# Minibinder variants against a Paraburkholderia Zn-ribbon OB-fold protein

The target was a Zn-ribbon domain-containing OB-fold protein from Paraburkholderia.

Target sequence: MENILPSRHVDPVGRDTRNQLVLRGAVCCVCRCQVFPFSNVCPSCMGEQMSVEEFPRTGTLYSFTVMHVGPSEWRKPFAVGYVDLTNGVRVFAHLEGSRPLKIGATVELTDDVVPVGADQGVRPLFAFRSVGS

Starting binder: SVSRFPKEILREFPDYGGEILDMVEKIPEEGEDIDREEAEDLLMALQALMMVYYEKGDEENYDKAYDLRIRLRKMLR

All structures and binding outcomes described here were computed, and none was measured.

## Variant 1

Swapped into the starting binder, p.Tyr54Ile, p.Lys56Glu and p.Arg69Lys impaired predicted binding. In binder helix 3, Ile54 still lay against target Pro12 and Leu125 but had no hydroxyl to offer target Asp11, and the charge reversal at 56 broke a salt bridge to target Glu73. In helix 4, Lys69 lost arginine's hydrogen bond to the target Phe36 backbone. Any of these losses could have mattered, and the starting binder remained the parent.

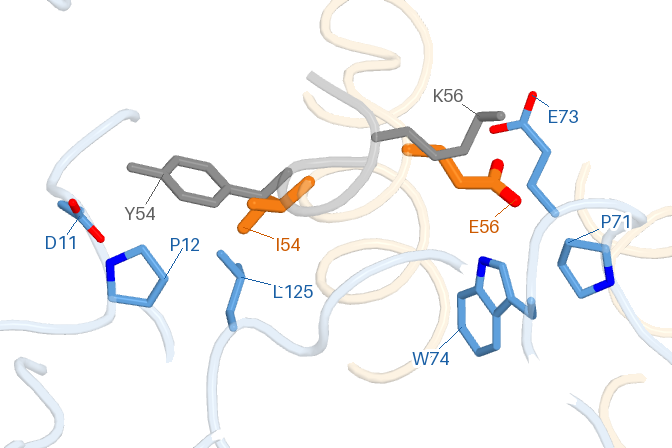
Swaps p.Tyr54Ile and p.Lys56Glu near target Asp11, Glu73 and Leu125, with old side chains gray, new ones orange and target residues blue. Here and below, any dashes link polar atoms that lie close in one sampled model; the text counts only contacts that most of the models share.

## Variant 2

Given p.Leu10Ile and p.Ile70Leu, modelled binding dropped. In binder helix 1, Ile10 kept the target aromatics Trp74, Phe78 and Phe92 but no longer reached target Val80. Leu70 in helix 4 added target Pro43 to its Val41 contact, while the binder's Lys56 salt bridge disappeared. Isoleucine's β-branched shape may suit the helix or pocket less well.

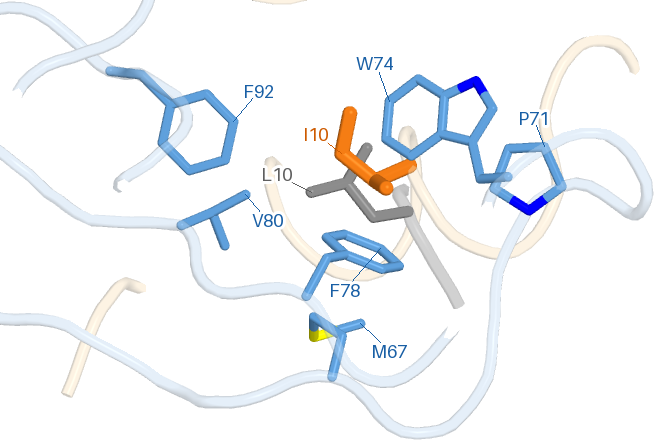
Swap p.Leu10Ile among target Trp74, Phe78, Val80 and Phe92.

## Variant 3

For the p.Arg11Thr, p.Met44Gln and p.Glu55Arg variant, binding was predicted to deteriorate sharply. The short Thr11 in binder helix 1 largely withdrew from target Met67 and Val69. In helix 3, Gln44 lost target Arg90, and Arg55 lost both target Pro124 and a hydrogen bond to the target Leu125 backbone. That backbone site probably needs an acceptor, which arginine's side chain lacks.

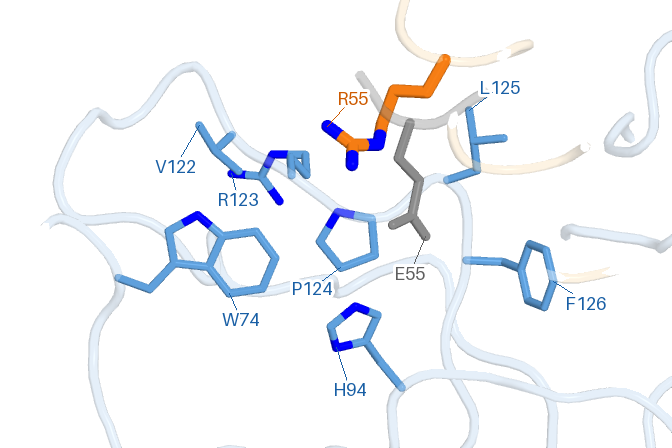
Swap p.Glu55Arg beside target His94, Pro124 and Leu125.

## Variant 4

With p.Arg11Asn, p.Met50Leu and p.Arg69Glu, predicted recognition of the target was far poorer than in the parent. The parent's Arg11 had touched target Met67 and Val69, its Met50 had covered target Pro37, and its Arg69 had bonded to the target Phe36 backbone. The variant could not be placed reliably, so its contacts were unknown. Glutamate's inability to replace arginine as a hydrogen-bond donor was one plausible cause.

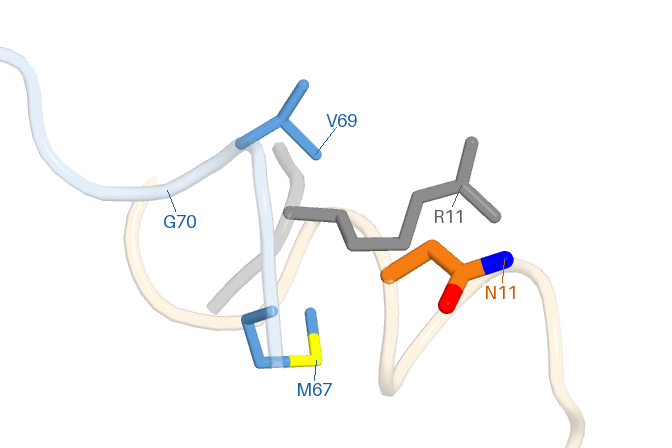
Swap p.Arg11Asn, overlaid on the parent's pose, near target Met67, Val69 and Gly70.

## Variant 5

Introduced into the parent, p.Ser3Pro and p.Lys7Glu boosted computed binding. In the binder's N-terminal loop, Pro3 replaced a hydrogen bond to target Tyr82 with packing against it. Glu7 in helix 1 kept target Thr65 and Met67 and gained a hydrogen bond to that threonine. Either could have helped, since proline sits well against aromatics and a carboxylate is a good acceptor. This variant became the parent.

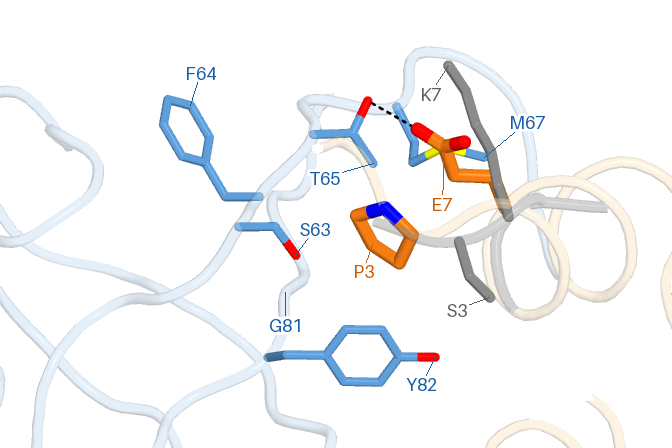
Swaps p.Ser3Pro and p.Lys7Glu beside target Thr65, Met67 and Tyr82.

## Variant 6

Given p.Met44Arg, p.Tyr54Leu and p.Glu55Ser, all in binder helix 3, predicted binding fell steeply. Arg44 lost contact with target Arg90, perhaps through charge repulsion, and Leu54 no longer reached target Asp11 or Val13. Binder Ser55 bonded to target Trp74 but gave up glutamate's hydrogen bonds to target His94 and the Leu125 backbone.

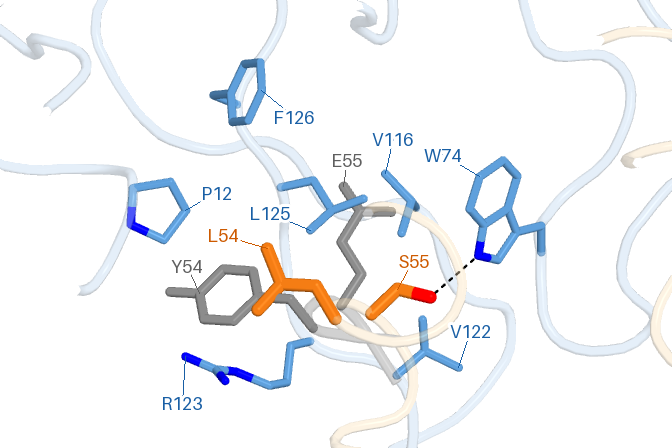
Swaps p.Tyr54Leu and p.Glu55Ser near target Pro12, Trp74 and Leu125.

## Variant 7

For the p.Leu10Trp, p.Tyr54Asn and p.Glu55His variant, modelled binding deteriorated greatly. Binder Trp10 gained target Met67 but lost Pro71 and Val80, suggesting that the indole was too bulky to sit as leucine had. Binder Asn54 lost target Asp11 and Val13, and binder His55 bonded to the target Arg123 backbone instead of His94 and Leu125.

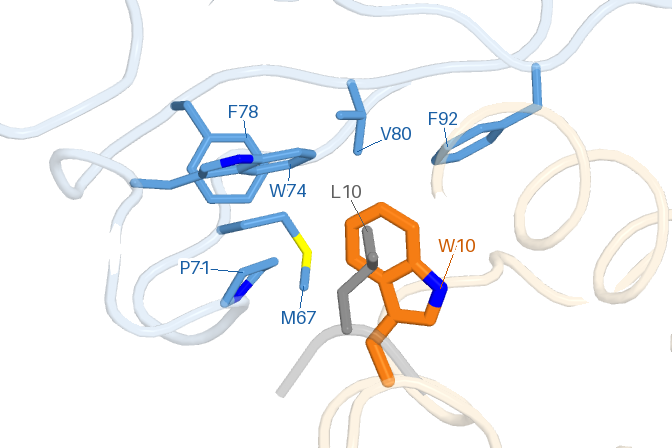
Swap p.Leu10Trp among target Met67, Trp74, Val80 and Phe92.

## Variant 8

With p.Phe13Tyr, p.Lys56Phe and p.Tyr66Leu, predicted recognition was about equal to the parent's. Binder loop residue Tyr13 only grazed target Pro71, where phenylalanine had rested. Leu66 in helix 4 kept target Ser39 but lost His9 and the hydrogen bonds to Asn40. Binder Phe56 traded its salt bridge for packing against target Pro71, Glu73 and Trp74. Either the lost bonds were dispensable or this new packing offset them. The swaps were not kept.

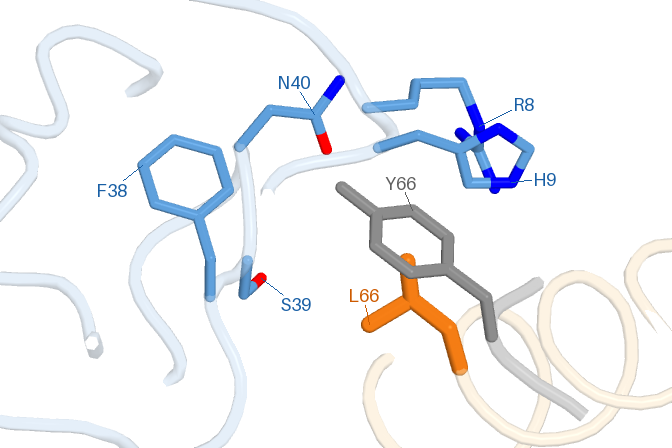
Swap p.Tyr66Leu beside target His9, Ser39 and Asn40.

## Variant 9

Placed in the parent, p.Met44Ile, p.Tyr66Gln and p.Arg73Ala impaired computed binding. Binder Gln66 exchanged target His9 and Asn40 for a hydrogen bond to the target Phe38 backbone. Binder Ile44 still met target Tyr82 and Arg90, and Ala73 in helix 4 still met target Pro43. Lost packing elsewhere, at binder Phe13, Gln47 and Tyr54, may have contributed.

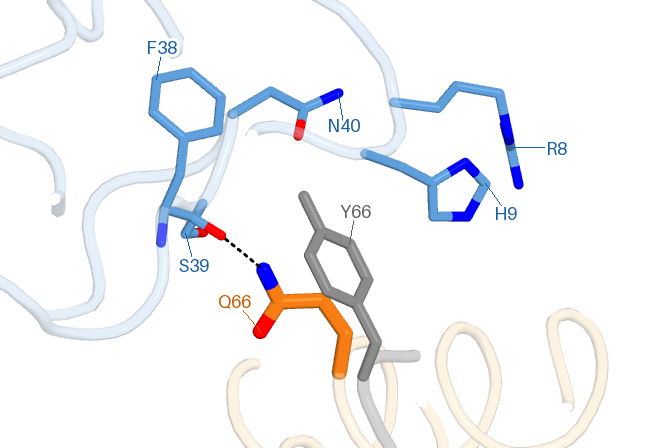
Swap p.Tyr66Gln near target Phe38, Ser39 and Asn40.

## Variant 10

Given p.Ala48Gly, p.Met50Gln and p.Met51Ile, predicted binding dropped. In binder helix 3, Gly48 nearly lost target Phe92, Gln50 set a polar group against target Pro37, and Ile51 added that proline to methionine's partners, target Pro12, Phe36 and Phe126. The binder also shifted on the target. Glycine may have both left a gap and loosened the helix.

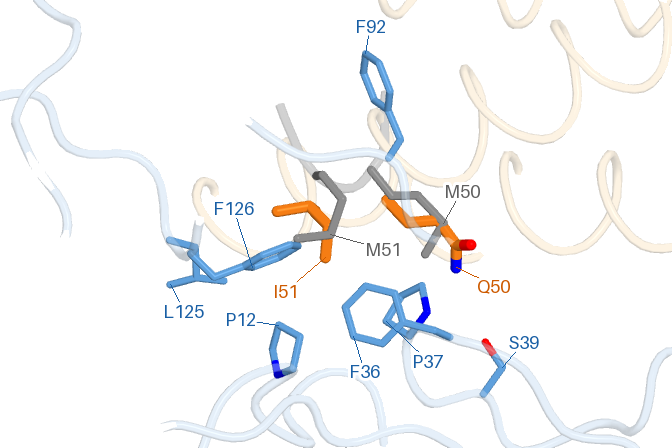
Swaps p.Met50Gln and p.Met51Ile near target Pro12, Phe36, Pro37 and Phe126.

## Variant 11

For the p.Leu10Phe, p.Gln47Lys and p.Glu55His variant, binding was expected to deteriorate. Binder Phe10 left target Trp74, Val80 and Phe92 for Met67 and Gly70. Lys47 in helix 3 lost the hydrogen bonds to the target backbone at Phe36, Arg90 and Phe92, probably because it cannot both donate and accept as glutamine does. Binder His55 kept the bond to target Leu125, though not to His94.

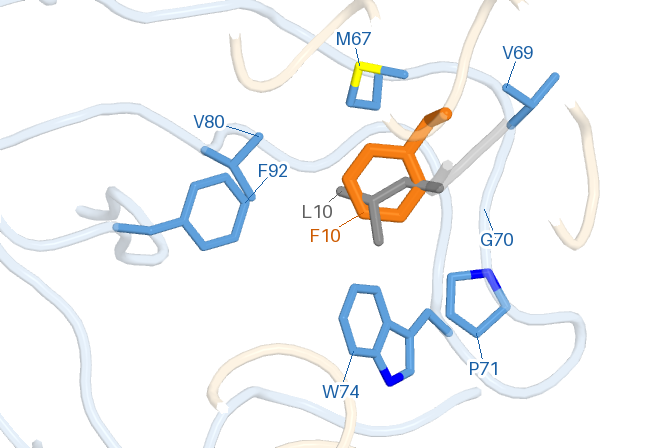
Swap p.Leu10Phe near target Met67, Gly70, Trp74 and Phe92.

## Variant 12

With p.Arg11Glu, p.Tyr66Met and p.Arg69Lys, modelled recognition was much poorer than in the parent. Binder Glu11 kept target Met67 and Val69, but binder Met66 lost target Ser39 and Asn40. The binder's Lys69 did not reproduce arginine's bonds to the target Phe36 and Pro37 backbone, which seemed to need the longer, forked side chain. The salt bridge from binder Asp67 to target Arg8 also broke.

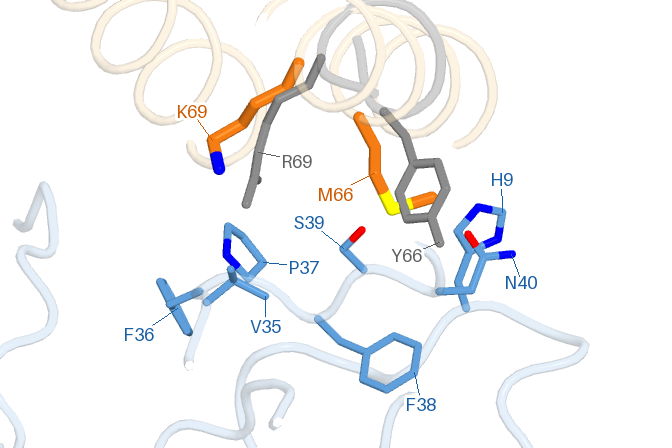
Swaps p.Tyr66Met and p.Arg69Lys along target Phe36, Pro37, Ser39 and Asn40.

## Variant 13

Swapped into the parent, p.Glu7Tyr, p.Leu10Lys and p.Gln47Asn severely impaired predicted binding. Binder Tyr7 let go of target Thr65 and Met67. Binder Lys10 touched only target Met67, presumably because the hydrophobic pocket disfavored a charge. The binder's Asn47, a methylene shorter than glutamine, lost the backbone hydrogen bonds, and the whole binder moved.

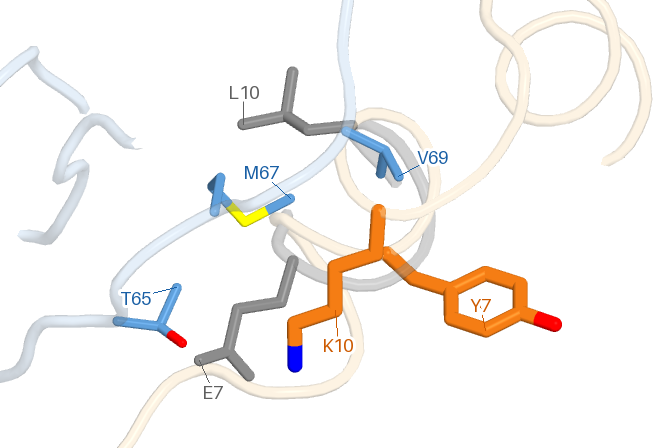
Swaps p.Glu7Tyr and p.Leu10Lys near target Thr65, Met67 and Val69, with the parent overlaid on the new pose.

## Variant 14

Given p.Tyr62Phe and p.Arg69Gln in binder helix 4, computed binding fell sharply. Phe62 kept target His9 and added target Leu5 and Pro6, but binder Gln69 made no lasting contact. Binder Met51 moved from target Pro12 and Phe36 toward Phe92, Ala93 and His94. Losing arginine's backbone bonds was the likelier cause, although neither swap was tested alone.

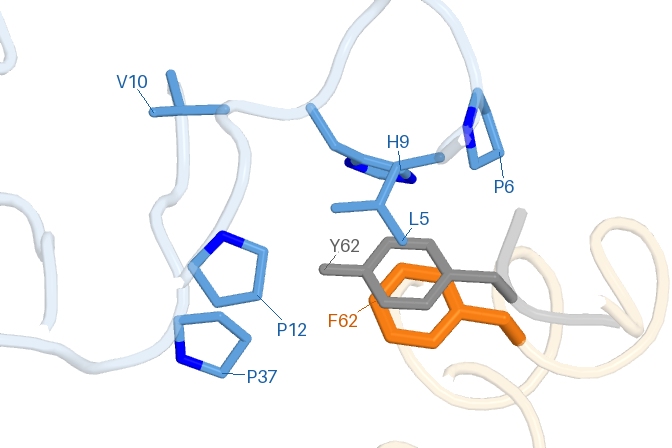
Swap p.Tyr62Phe beside target Leu5, Pro6 and His9.

## Variant 15

For the p.Leu10Ile, p.Phe13Tyr and p.Lys74Glu variant, predicted binding worsened. Binder Ile10 kept target Val80 this time and exchanged Pro71 for Met67. Binder Tyr13 still touched target Pro71, and Glu74 in helix 4 still touched target Met46. These small contact changes did not explain the result.

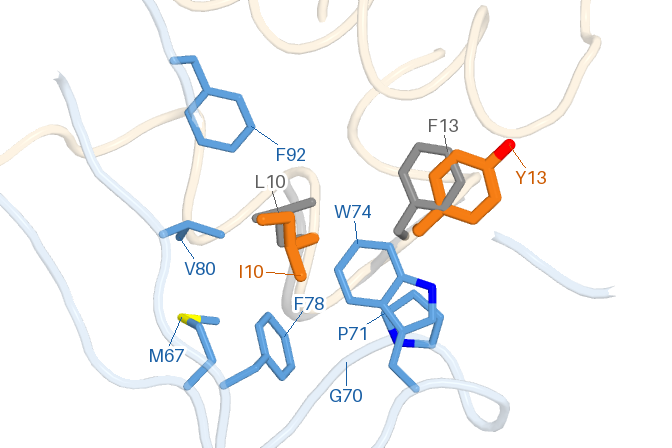
Swaps p.Leu10Ile and p.Phe13Tyr near target Met67, Pro71 and Trp74.

## Variant 16

With p.Pro6Ala, p.Met51Ile and p.Arg77Gln, predicted recognition improved over the parent. Binder Ala6 kept target Tyr82 and Phe92 and may have favored helix 1. Binder Ile51 exchanged target Pro12 for Phe92, lying among that ring and those of target Phe36 and Phe126. The binder's terminal Gln77 kept target Met46 and added a hydrogen bond to the target Ser44 backbone. No single swap could be credited, especially as Ile51 had also appeared in variant 10. All three were carried forward.

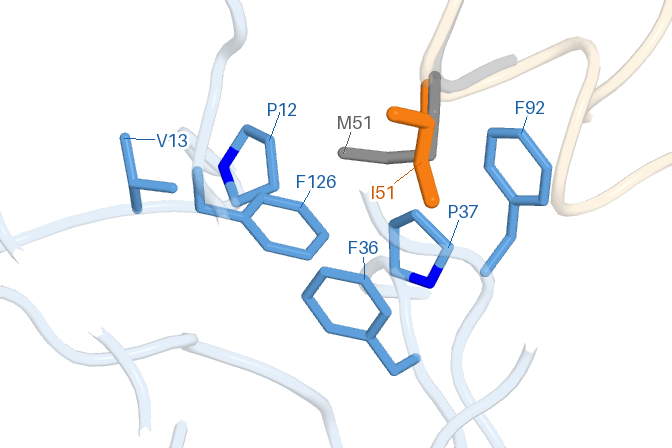
Swap p.Met51Ile among target Phe36, Phe92 and Phe126.

## Variant 17

Introduced into the new parent, p.Ala45Ile, p.Tyr54Arg and p.Tyr62Gln greatly impaired modelled binding. In binder helix 3, Ile45 lost alanine's marginal contact with target Tyr82, and Arg54 turned the hydrogen bond with target Asp11 into a salt bridge but left target Pro12. Binder Gln62 gained a hydrogen bond to target His9. The new polar contacts apparently failed to offset lost packing, which included that of binder Ala6 against target Tyr82 and Phe92.

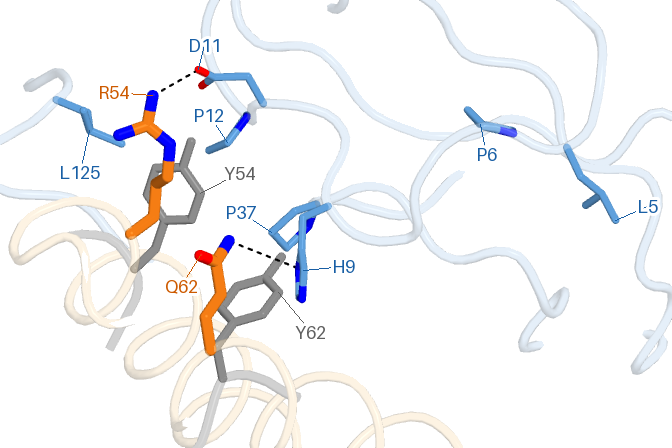
Swaps p.Tyr54Arg and p.Tyr62Gln near target His9, Asp11 and Pro12.

## What the predictions favored

The best design was variant 16, which carried p.Ser3Pro, p.Pro6Ala, p.Lys7Glu, p.Met51Ile and p.Arg77Gln and had a confidently predicted interface.

Final binder: SVPRFAEEILREFPDYGGEILDMVEKIPEEGEDIDREEAEDLLMALQALMIVYYEKGDEENYDKAYDLRIRLRKMLQ

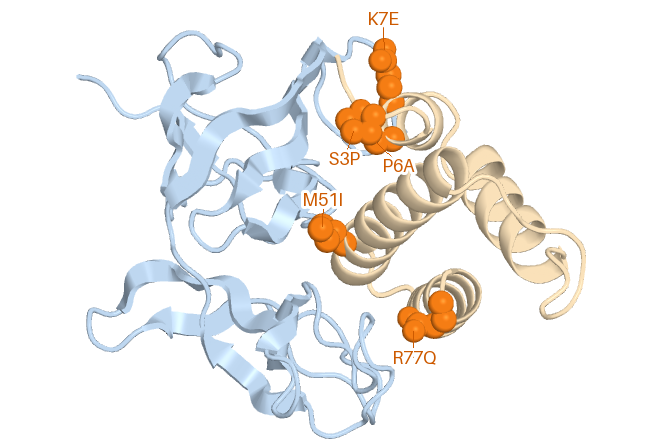
The final complex, with the target pale blue, the binder pale orange and side chains changed from the start as orange spheres.

Because swaps always came in groups, preferences at single positions were inferences. For packing, the predictions favored leucine at binder position 10, in the pocket around target Trp74, Phe78, Val80 and Phe92. They also favored nonpolar side chains at binder positions 44, 48, 50 and 51, and tyrosine at 54 to span target Asp11, Pro12 and Leu125.

The favored polar anchors were binder Gln47, Glu55 and Arg69, each bonded to the target backbone. Binder Lys56 and Tyr66 appeared more negotiable, and the gains came mostly with swaps near the chain ends that preserved existing target partners.

The predictions argued against aromatic, β-branched or charged residues at binder position 10, glycine at 48, removing the ring at 54, and changing the reach or donor and acceptor pattern of the backbone anchors.